User: What surface does this antibody Fv cover on its target, a bacteriophage protein from Burkholderiaceae?

Target sequence: MYTVEDLERARADLASAERRLDDYDGNNPNKHRTQVAEAREHLYMVERALKRARLIPLTPHDELELALDEKYPGAGNKTTVEHEGKRYIKTFRPGATSLSGGVRFWIESWTEAS

Starting design: VH: EVKLQQSGAELVMPGASVKMSCKASGYTSTFGSVHWVKQRPGQGLEWIGAIRLYYGGTSYNQKFKGKATLTVDESSSTAYMQLSSLTSEDSAVYYCARDDDDGYYWGQGTTLTVSS VL: DIVMTQSQKFMSTSVGDRVSVTCKASQNVYEYVAWYQQKPGQSPKALIYSASNRYSGVPDRFTGSGSGTDFTLTISNVQSEDLAKYFCQQGYGNPYTFGGGTKLEIK

Modelled complex:
Amino acid sequence: MYTVEDLERARADLASAERRLDDYDGNNPNKHRTQVAEAREHLYMVERALKRARLIPLTPHDELELALDEKYPGAGNKTTVEHEGKRYIKTFRPGATSLSGGVRFWIESWTEAS
Amino acid sequence: EVKLQQSGAELVMPGASVKMSCKASGYTSTFGSVHWVKQRPGQGLEWIGAIRLYYGGTSYNQKFKGKATLTVDESSSTAYMQLSSLTSEDSAVYYCARDDDDGYYWGQGTTLTVSS
Amino acid sequence: DIVMTQSQKFMSTSVGDRVSVTCKASQNVYEYVAWYQQKPGQSPKALIYSASNRYSGVPDRFTGSGSGTDFTLTISNVQSEDLAKYFCQQGYGNPYTFGGGTKLEIK
């Protein structure tokens, strides 16, 4: 189980990785991109786990996301649902990709449909 | 030149477990992912799962959850896959492949034979 | 699971020819397709990533194209050493499934 200390460490690791990427001026255009991608993936997983466990403060949107995920577990991309008189669409978008052409992780969200 | 060296062939009995290794040489990075792939004759290729070298996070093909366990030893730059409760269906060549900033490289494969 | 279909299991060609290996995804996988070559008795070798980008050291006679659901690996000026089985793989969604492969034979 992740802790708030794990979240702080994950944020610091990402900031450090992003600095190494920004500071790099060598001849490998892909240097540090995997480090950044993995740090982003890890931060997403830690933050998401802590929100689901209610171990960090939640915004009103976070509360909505948790409620919809609990009510519609396993909802796939573009699934449309009604909740408290409004329509929401589940979306998946790539959080990072690898040089091998794969999606490392998906960012899941619910957005209000018009 | 980057090379992935996999452990040697295994001949085991049904019900046993086996742990295979995949060691990188020539790497200086602790980042990237190690993927594991199963190939049976005439069956094509099946993705088993991957482990992220940075934090040890794993993704599994649901078909292999409970069958395969992926780990990494950071000190030796070695990834491992353990297969449990072996049956004849597990007889195959198993490849590791490493995905990092420098490219995508496959090991030579480990042949597993589960005797009937 | 996303199914990757390589409808041709075998293709026969001659040195100098141009051949195309096709792969169809059961749903939109955008550009997240890789191609591999497996010569007899060898492990796979990565050729193409993100549908159209060659890995370093891959001859320019190997060309990847397509997006969405329809993908093609084209081999121009086929050489005798291109005798191999060619696989596609989608990297869009877990499990990252492979096509069944296309065996290229050289006369």

Expert: It covers a helical face bearing Glu38 and Glu41, a loop around Asn30, and a loop and strand running from Ser98 to Trp106. All structures and outcomes here come from computational prediction, and none has been confirmed by experiment. Binder residues carry a VH or VL label, and the others belong to the target. Numbering is sequential along each chain.

User: What happens with VH Gly32 to Tyr?

Expert: The variant is predicted to bind worse than the starting design. The glycine backbone hydrogen-bonds to target Glu38, whereas the tyrosine variant cannot be placed reliably on the target. There may be too little room for a ring.

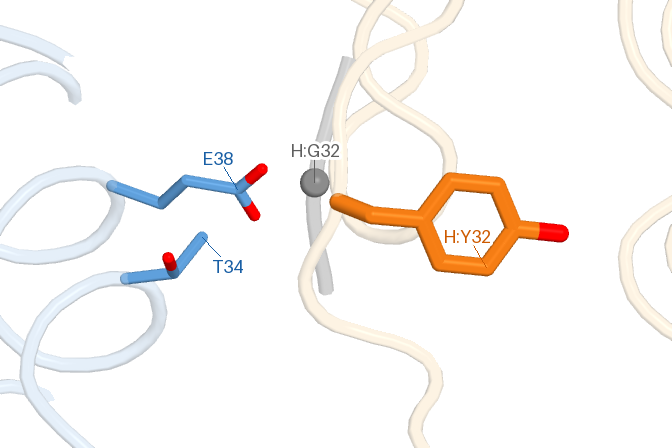
VH Gly32 to Tyr, with the old residue in gray, the new one in orange, and target Thr34 and Glu38 in blue. These views use one predicted model apiece and draw its polar contacts as dashes; the text follows the consensus of the predictions, so the two can differ.

User: What about VL Ser50 to Leu, VL Gly91 to Asp and VL Tyr92 to Met together?

Expert: This ranks lower, so the starting design stays. Originally, VL Ser50 grazes Gly101, VL Gly91 pairs backbone to backbone with Val103, and VL Tyr92 rests against Trp106. The variant has no dependable modelled arrangement, and the blame cannot be assigned to one mutation.

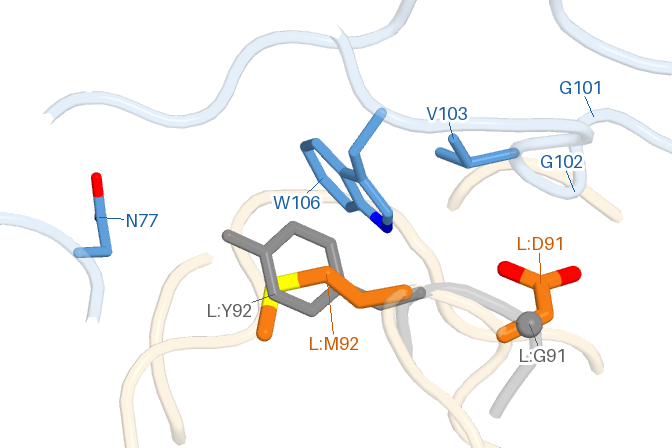
VL Gly91 to Asp and VL Tyr92 to Met, near target Gly101, Gly102, Val103 and Trp106.

User: How does VL Tyr55 to His fare?

Expert: The modelled interface improves, making this the best design so far. The tyrosine only brushes Leu99 and Ser100, while histidine sits against Leu99 and hydrogen-bonds to its backbone. The smaller polar ring may fit this loop better, although VL Tyr49 loses contact with Ser100 and VL Tyr96 its bond to Val103.

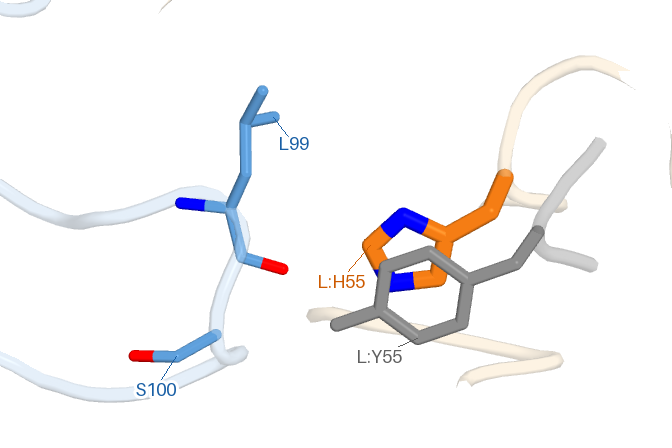
VL Tyr55 to His, beside target Leu99 and Ser100.

User: And VH Thr30 to Asp on top of that?

Expert: It is a better predicted binder, and the mutation is kept. Neither residue touches the target steadily, so the effect is probably indirect. Nearby, VH Thr28 gains a hydrogen bond to Lys31 and VH Phe31 meets Thr34, while VL Tyr96 recovers its bond to the Val103 backbone.

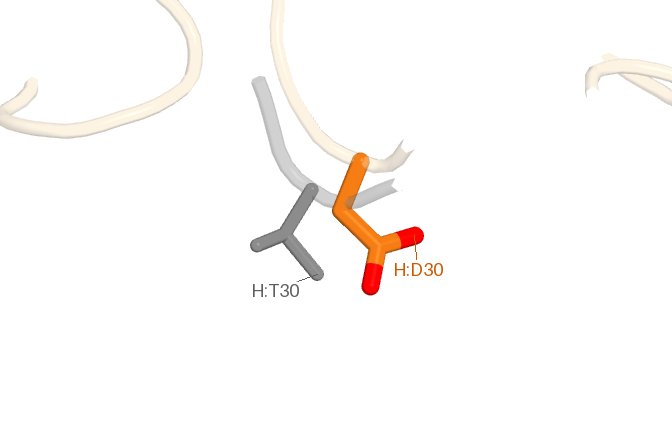
VH Thr30 to Asp, with no target residue close enough to show.

User: What do VH Ser33 to Thr, VL Glu31 to Asn and VL Tyr92 to Phe do?

Expert: The ranking is essentially unchanged, and they are not adopted. Threonine preserves serine's hydrogen bond to Arg104, phenylalanine preserves the ring contact with Trp106, and VL position 31 has no lasting contact either way. Elsewhere, VH Phe31 replaces VH Tyr54 against Glu38, and VL Tyr32 leaves Pro94.

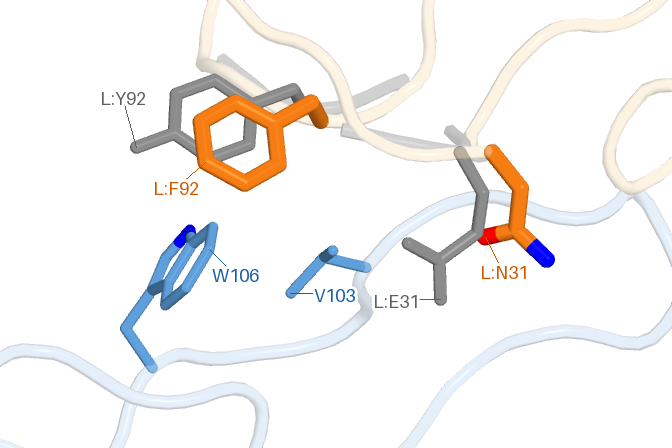
VL Tyr92 to Phe and VL Glu31 to Asn, with target Val103 and Trp106.

User: What about VH Tyr104 to Asn?

Expert: It is predicted to bind worse than the best design so far. Asparagine still lies against Ser100, but VH Asp101 in the same loop loses contacts with Asn28 and His32, and VH Thr28 loses its bond to Lys31. The larger tyrosine may help hold CDR-H3 in position.

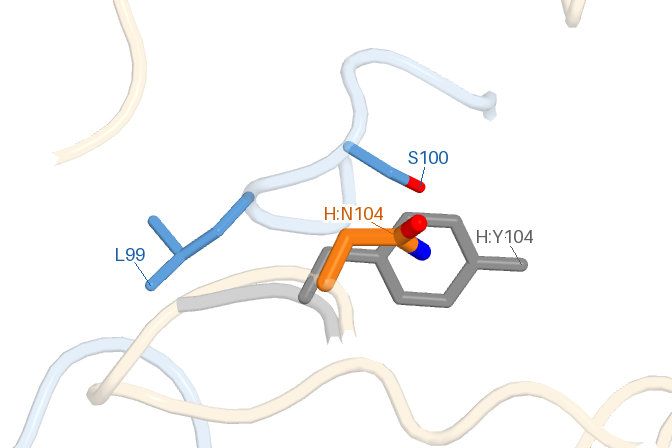
VH Tyr104 to Asn, beside target Leu99 and Ser100.

User: And VH His35 to Gln with VH Tyr104 to Ile and VL Tyr92 to Phe?

Expert: The modelled interface deteriorates. Glutamine gives up histidine's faint contact with Ser100, isoleucine still meets Ser100, and phenylalanine stays on Trp106 and adds a backbone hydrogen bond. However, VH Ser33 lets go of Arg104, and VH Asp101 again loses contacts with Asn28 and His32. No single mutation is isolated as the cause.

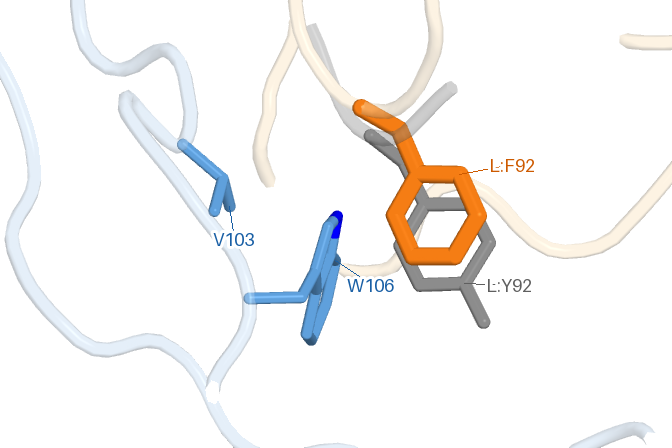
VL Tyr92 to Phe, with target Val103 and Trp106.

User: How does VH Tyr104 to Ser compare?

Expert: It is a poorer predicted binder, so tyrosine stays. Serine scarcely reaches Ser100, and VH Asp101 loses its backbone bond to Asn28. VL Tyr49 gains contact with Ser100, but apparently cannot make up for the shorter side chain.

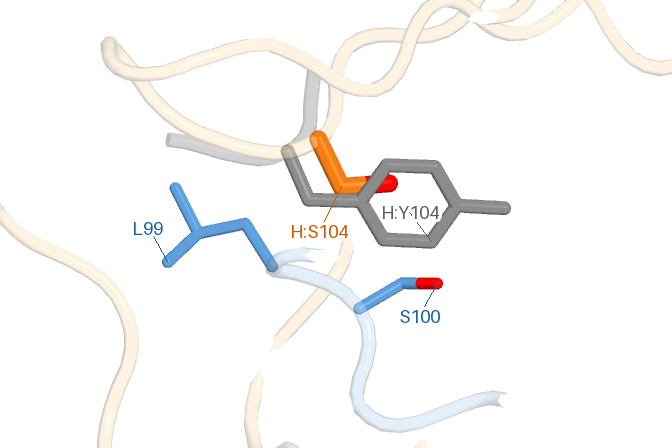
VH Tyr104 to Ser, near target Leu99 and Ser100.

User: What does VH Leu53 to Thr do?

Expert: It ranks higher and becomes the best design so far. Leucine only skims Glu38 and threonine has no steady contact, but their neighbours rearrange. VH Tyr55 takes over hydrogen bonding to Asp13 from VH Tyr54, drops its bond to Glu41 and meets Ala39, while VH Phe31 replaces VH Tyr54 against Glu38. A smaller polar residue may let CDR-H2 settle better on the helices.

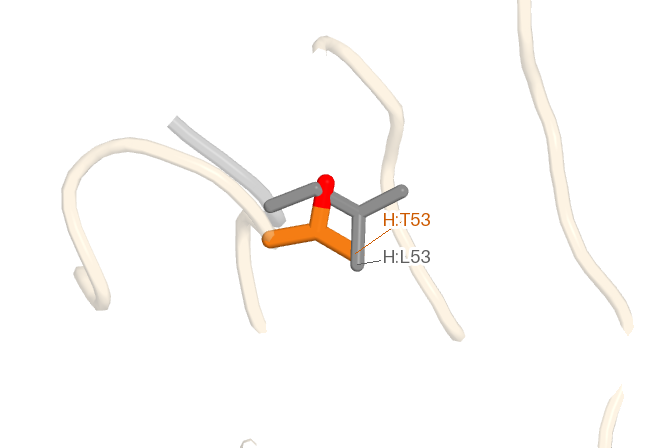
VH Leu53 to Thr, with no target residue near enough to be drawn.

User: And VH Tyr55 to Trp?

Expert: This variant is predicted to bind worse. Tyrosine bonds to Asp13 and lies against Glu38, Ala39 and His42. Tryptophan, which lacks the hydroxyl, covers Glu41, His42 and Met45 instead. VH Asp99 also loses its hydrogen bonds to Ser98 and Ser100, suggesting that the bulkier ring disturbs the wider fit in this design.

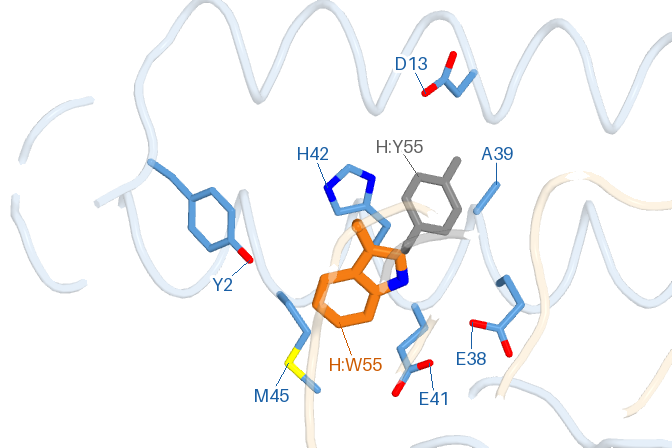
VH Tyr55 to Trp, among target Asp13, Glu38, Ala39, Glu41, His42 and Met45.

User: What about VL Tyr92 to Phe alone?

Expert: It ranks about level with the best design so far, which keeps its tyrosine. Both rings rest on Trp106, although a backbone hydrogen bond to that residue disappears. The hydroxyl seems to contribute little.

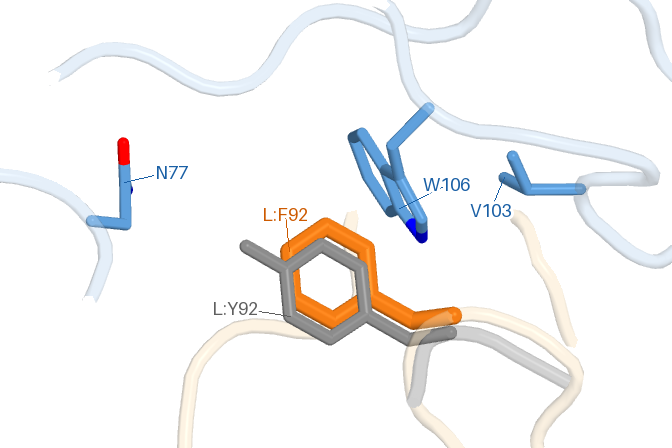
VL Tyr92 to Phe, with target Asn77, Val103 and Trp106.

User: What comes of combining VH Ser33 to Thr, VH Tyr55 to Trp and VL Asn94 to Glu?

Expert: The combination is predicted to bind better, and all three are carried forward. VH Thr33 keeps the bond to Arg104 and adds side-chain and backbone bonds to Glu38. VH Trp55 gives up Asp13 and Ala39, stays against Glu38 and His42, bonds to the Glu38 backbone and reaches Met45. VL position 94 makes no steady contact before or after.

Around them, the VH Thr53 backbone bonds to Glu38 and VH Tyr54 returns to Asp13, while VH Phe31 and VH Gly32 release Glu38. Since tryptophan alone ranks lower, its effect may depend on its neighbours, but this variant cannot divide the credit.

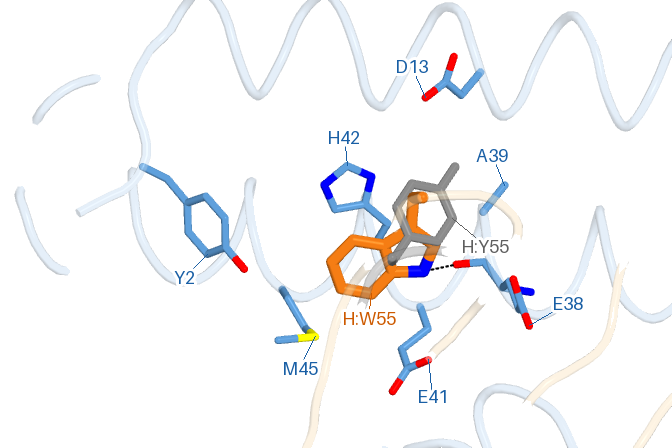
VH Tyr55 to Trp, with target Asp13, Glu38, His42 and Met45.

User: How does VH Tyr104 to Lys fare?

Expert: Predicted binding hardly changes, and tyrosine is retained. Lysine also lies against Ser100, though VH Asp99 loses its salt bridge to Arg104 and VH Asp102 its bond to Asn28. A long side chain may substitute for the ring where shorter ones fall short, but the surrounding design has also changed since those variants.

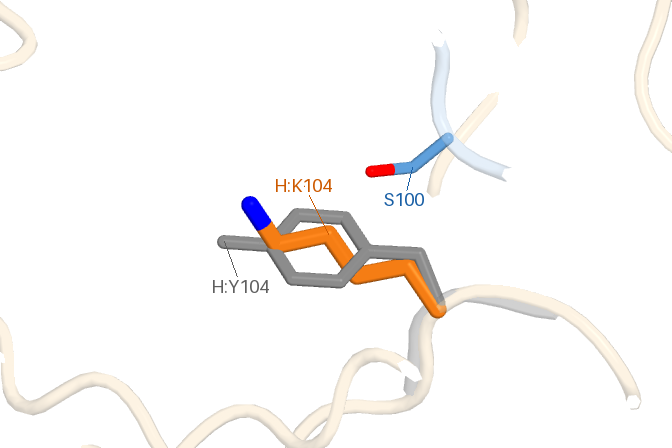
VH Tyr104 to Lys, beside target Ser100.

User: What about VH Tyr54 to Val, VH Asp101 to Pro and VL Tyr32 to Trp?

Expert: The modelled interface deteriorates sharply. Valine stays on Gln35 and Glu38 but lacks tyrosine's reach to Asp13, Ala17 and Ala39. The aspartate hydrogen-bonds to the backbone of His32, Arg33 and Thr34, whereas proline, with neither a carboxylate nor a backbone NH, merely touches Asn30. Tryptophan adds Thr97 and Gly102 to existing contacts with Val103 and Trp106. The VH losses are plausible causes, though neither is isolated.

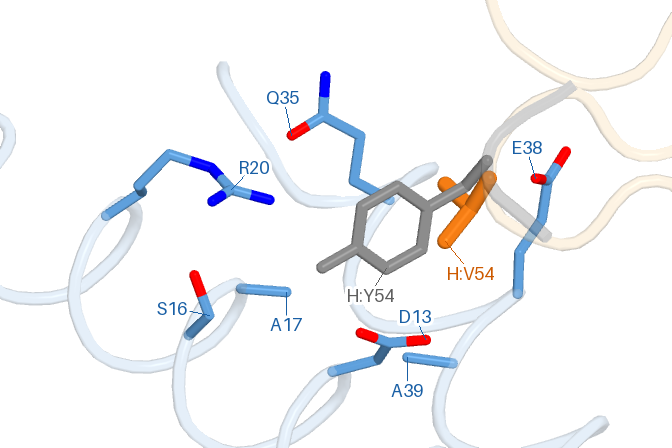
VH Tyr54 to Val, near target Asp13, Ala17, Gln35, Glu38 and Ala39.

User: And VL Gly91 to Asp by itself?

Expert: It is a far poorer predicted binder. The backbone bond to Val103 survives, but the new side chain presses against Gly102, and VH Asp99 loses its salt bridge to Arg104. A charged group is probably hard to accommodate where the backbones come so close.

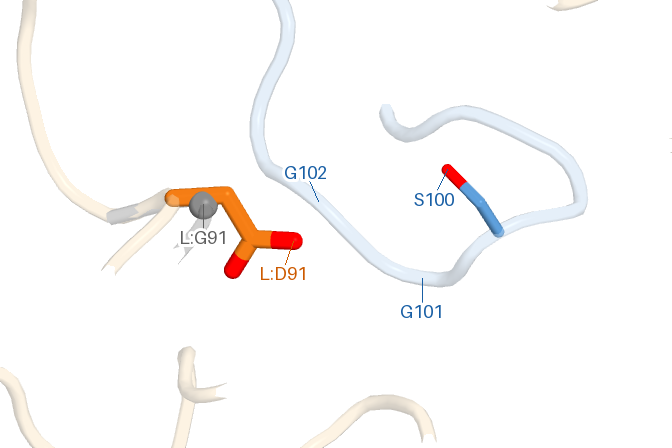
VL Gly91 to Asp, with target Ser100, Gly101 and Gly102.

User: What happens with VH Arg52 to Tyr?

Expert: It ranks much lower. Arginine lies along Glu38 and forms a salt bridge with Glu41, while the tyrosine variant yields no trustworthy placement. Removing a positive charge from this acidic patch is a likely reason.

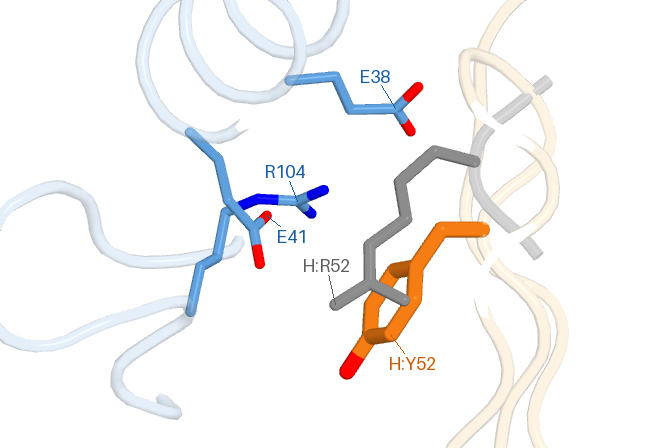
VH Arg52 to Tyr, with target Glu38, Glu41 and Arg104.

User: And VH Arg52 to His?

Expert: This is also predicted to bind far worse. Histidine touches both glutamates and hydrogen-bonds to Glu41 and Arg104, but the salt bridge is gone, as are the bonds from VH Thr33 and VH Thr53 to Glu38. A short, mostly neutral ring apparently cannot replace arginine's reach and charge.

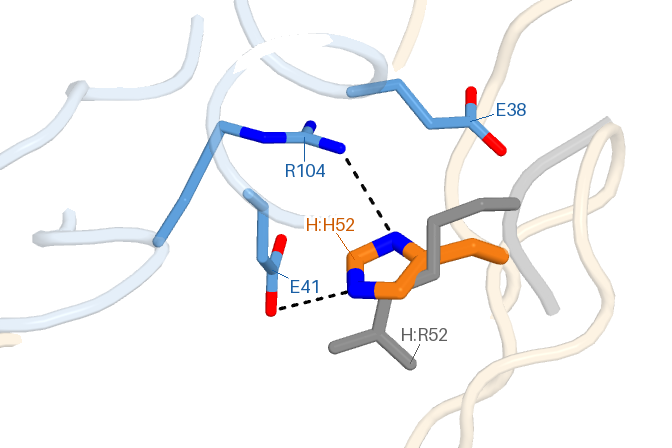
VH Arg52 to His, near target Glu38, Glu41 and Arg104.

User: What does VH Thr33 to Ser do?

Expert: The reversal ranks lower, so threonine stays. Serine's hydroxyl still bonds to Glu38 and Arg104, but the backbone bond to Glu38 is lost. VH Trp55 shifts from Met45 to Glu41, and VH Asp99 loses its salt bridge. Threonine's methyl group may steady this particular arrangement, since an earlier combination containing it shows no gain.

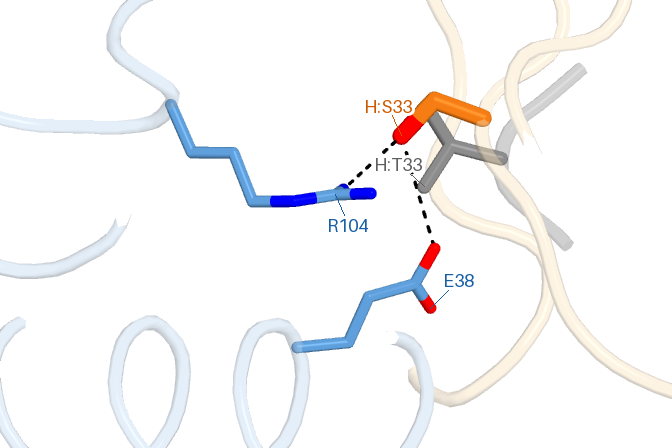
VH Thr33 to Ser, with target Glu38 and Arg104.

User: Which design is best overall?

Expert: It combines VH Thr30 to Asp, VH Ser33 to Thr, VH Leu53 to Thr, VH Tyr55 to Trp, VL Tyr55 to His and VL Asn94 to Glu. It is predicted to bind far better than the start, with a confidently modelled interface.

Final design: VH: EVKLQQSGAELVMPGASVKMSCKASGYTSDFGTVHWVKQRPGQGLEWIGAIRTYWGGTSYNQKFKGKATLTVDESSSTAYMQLSSLTSEDSAVYYCARDDDDGYYWGQGTTLTVSS VL: DIVMTQSQKFMSTSVGDRVSVTCKASQNVYEYVAWYQQKPGQSPKALIYSASNRHSGVPDRFTGSGSGTDFTLTISNVQSEDLAKYFCQQGYGEPYTFGGGTKLEIK

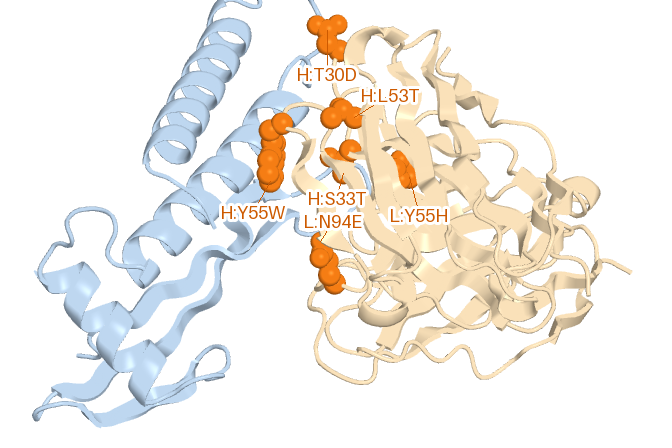
The whole final complex, with the target in pale blue, the binder in pale orange and the side chains that differ from the start as orange spheres.

User: So what does this target want from a binder?

Expert: On the acidic helical face, the predictions favor a long, positive VH Arg52 for Glu41 and a small, hydroxyl-bearing VH Thr33 linking Glu38 and Arg104. Aromatic rings at VH positions 54 and 55 cover the helices, with tryptophan at the latter favored only in combination. VH Asp30 and VH Thr53 appear to help mainly through their neighbours.

In CDR-H3, the carboxylate of VH Asp101 meets the backbone from His32 to Thr34, and that of VH Asp99 engages Ser98, Ser100 and Arg104. VH position 104 seems to need a large or long side chain beside Ser100.

Along the target's loop and strand, the predictions favor a compact VL Gly91 against Val103 and an aromatic ring at VL position 92 against Trp106. VL His55 is preferred to tyrosine, although its Leu99 contact does not persist in the final model.

They disfavor neutral rings at VH position 52, aspartate at VL position 91, tyrosine at VH position 32, short side chains at VH position 104, and removing the VH Tyr54 ring and VH Asp101 carboxylate together.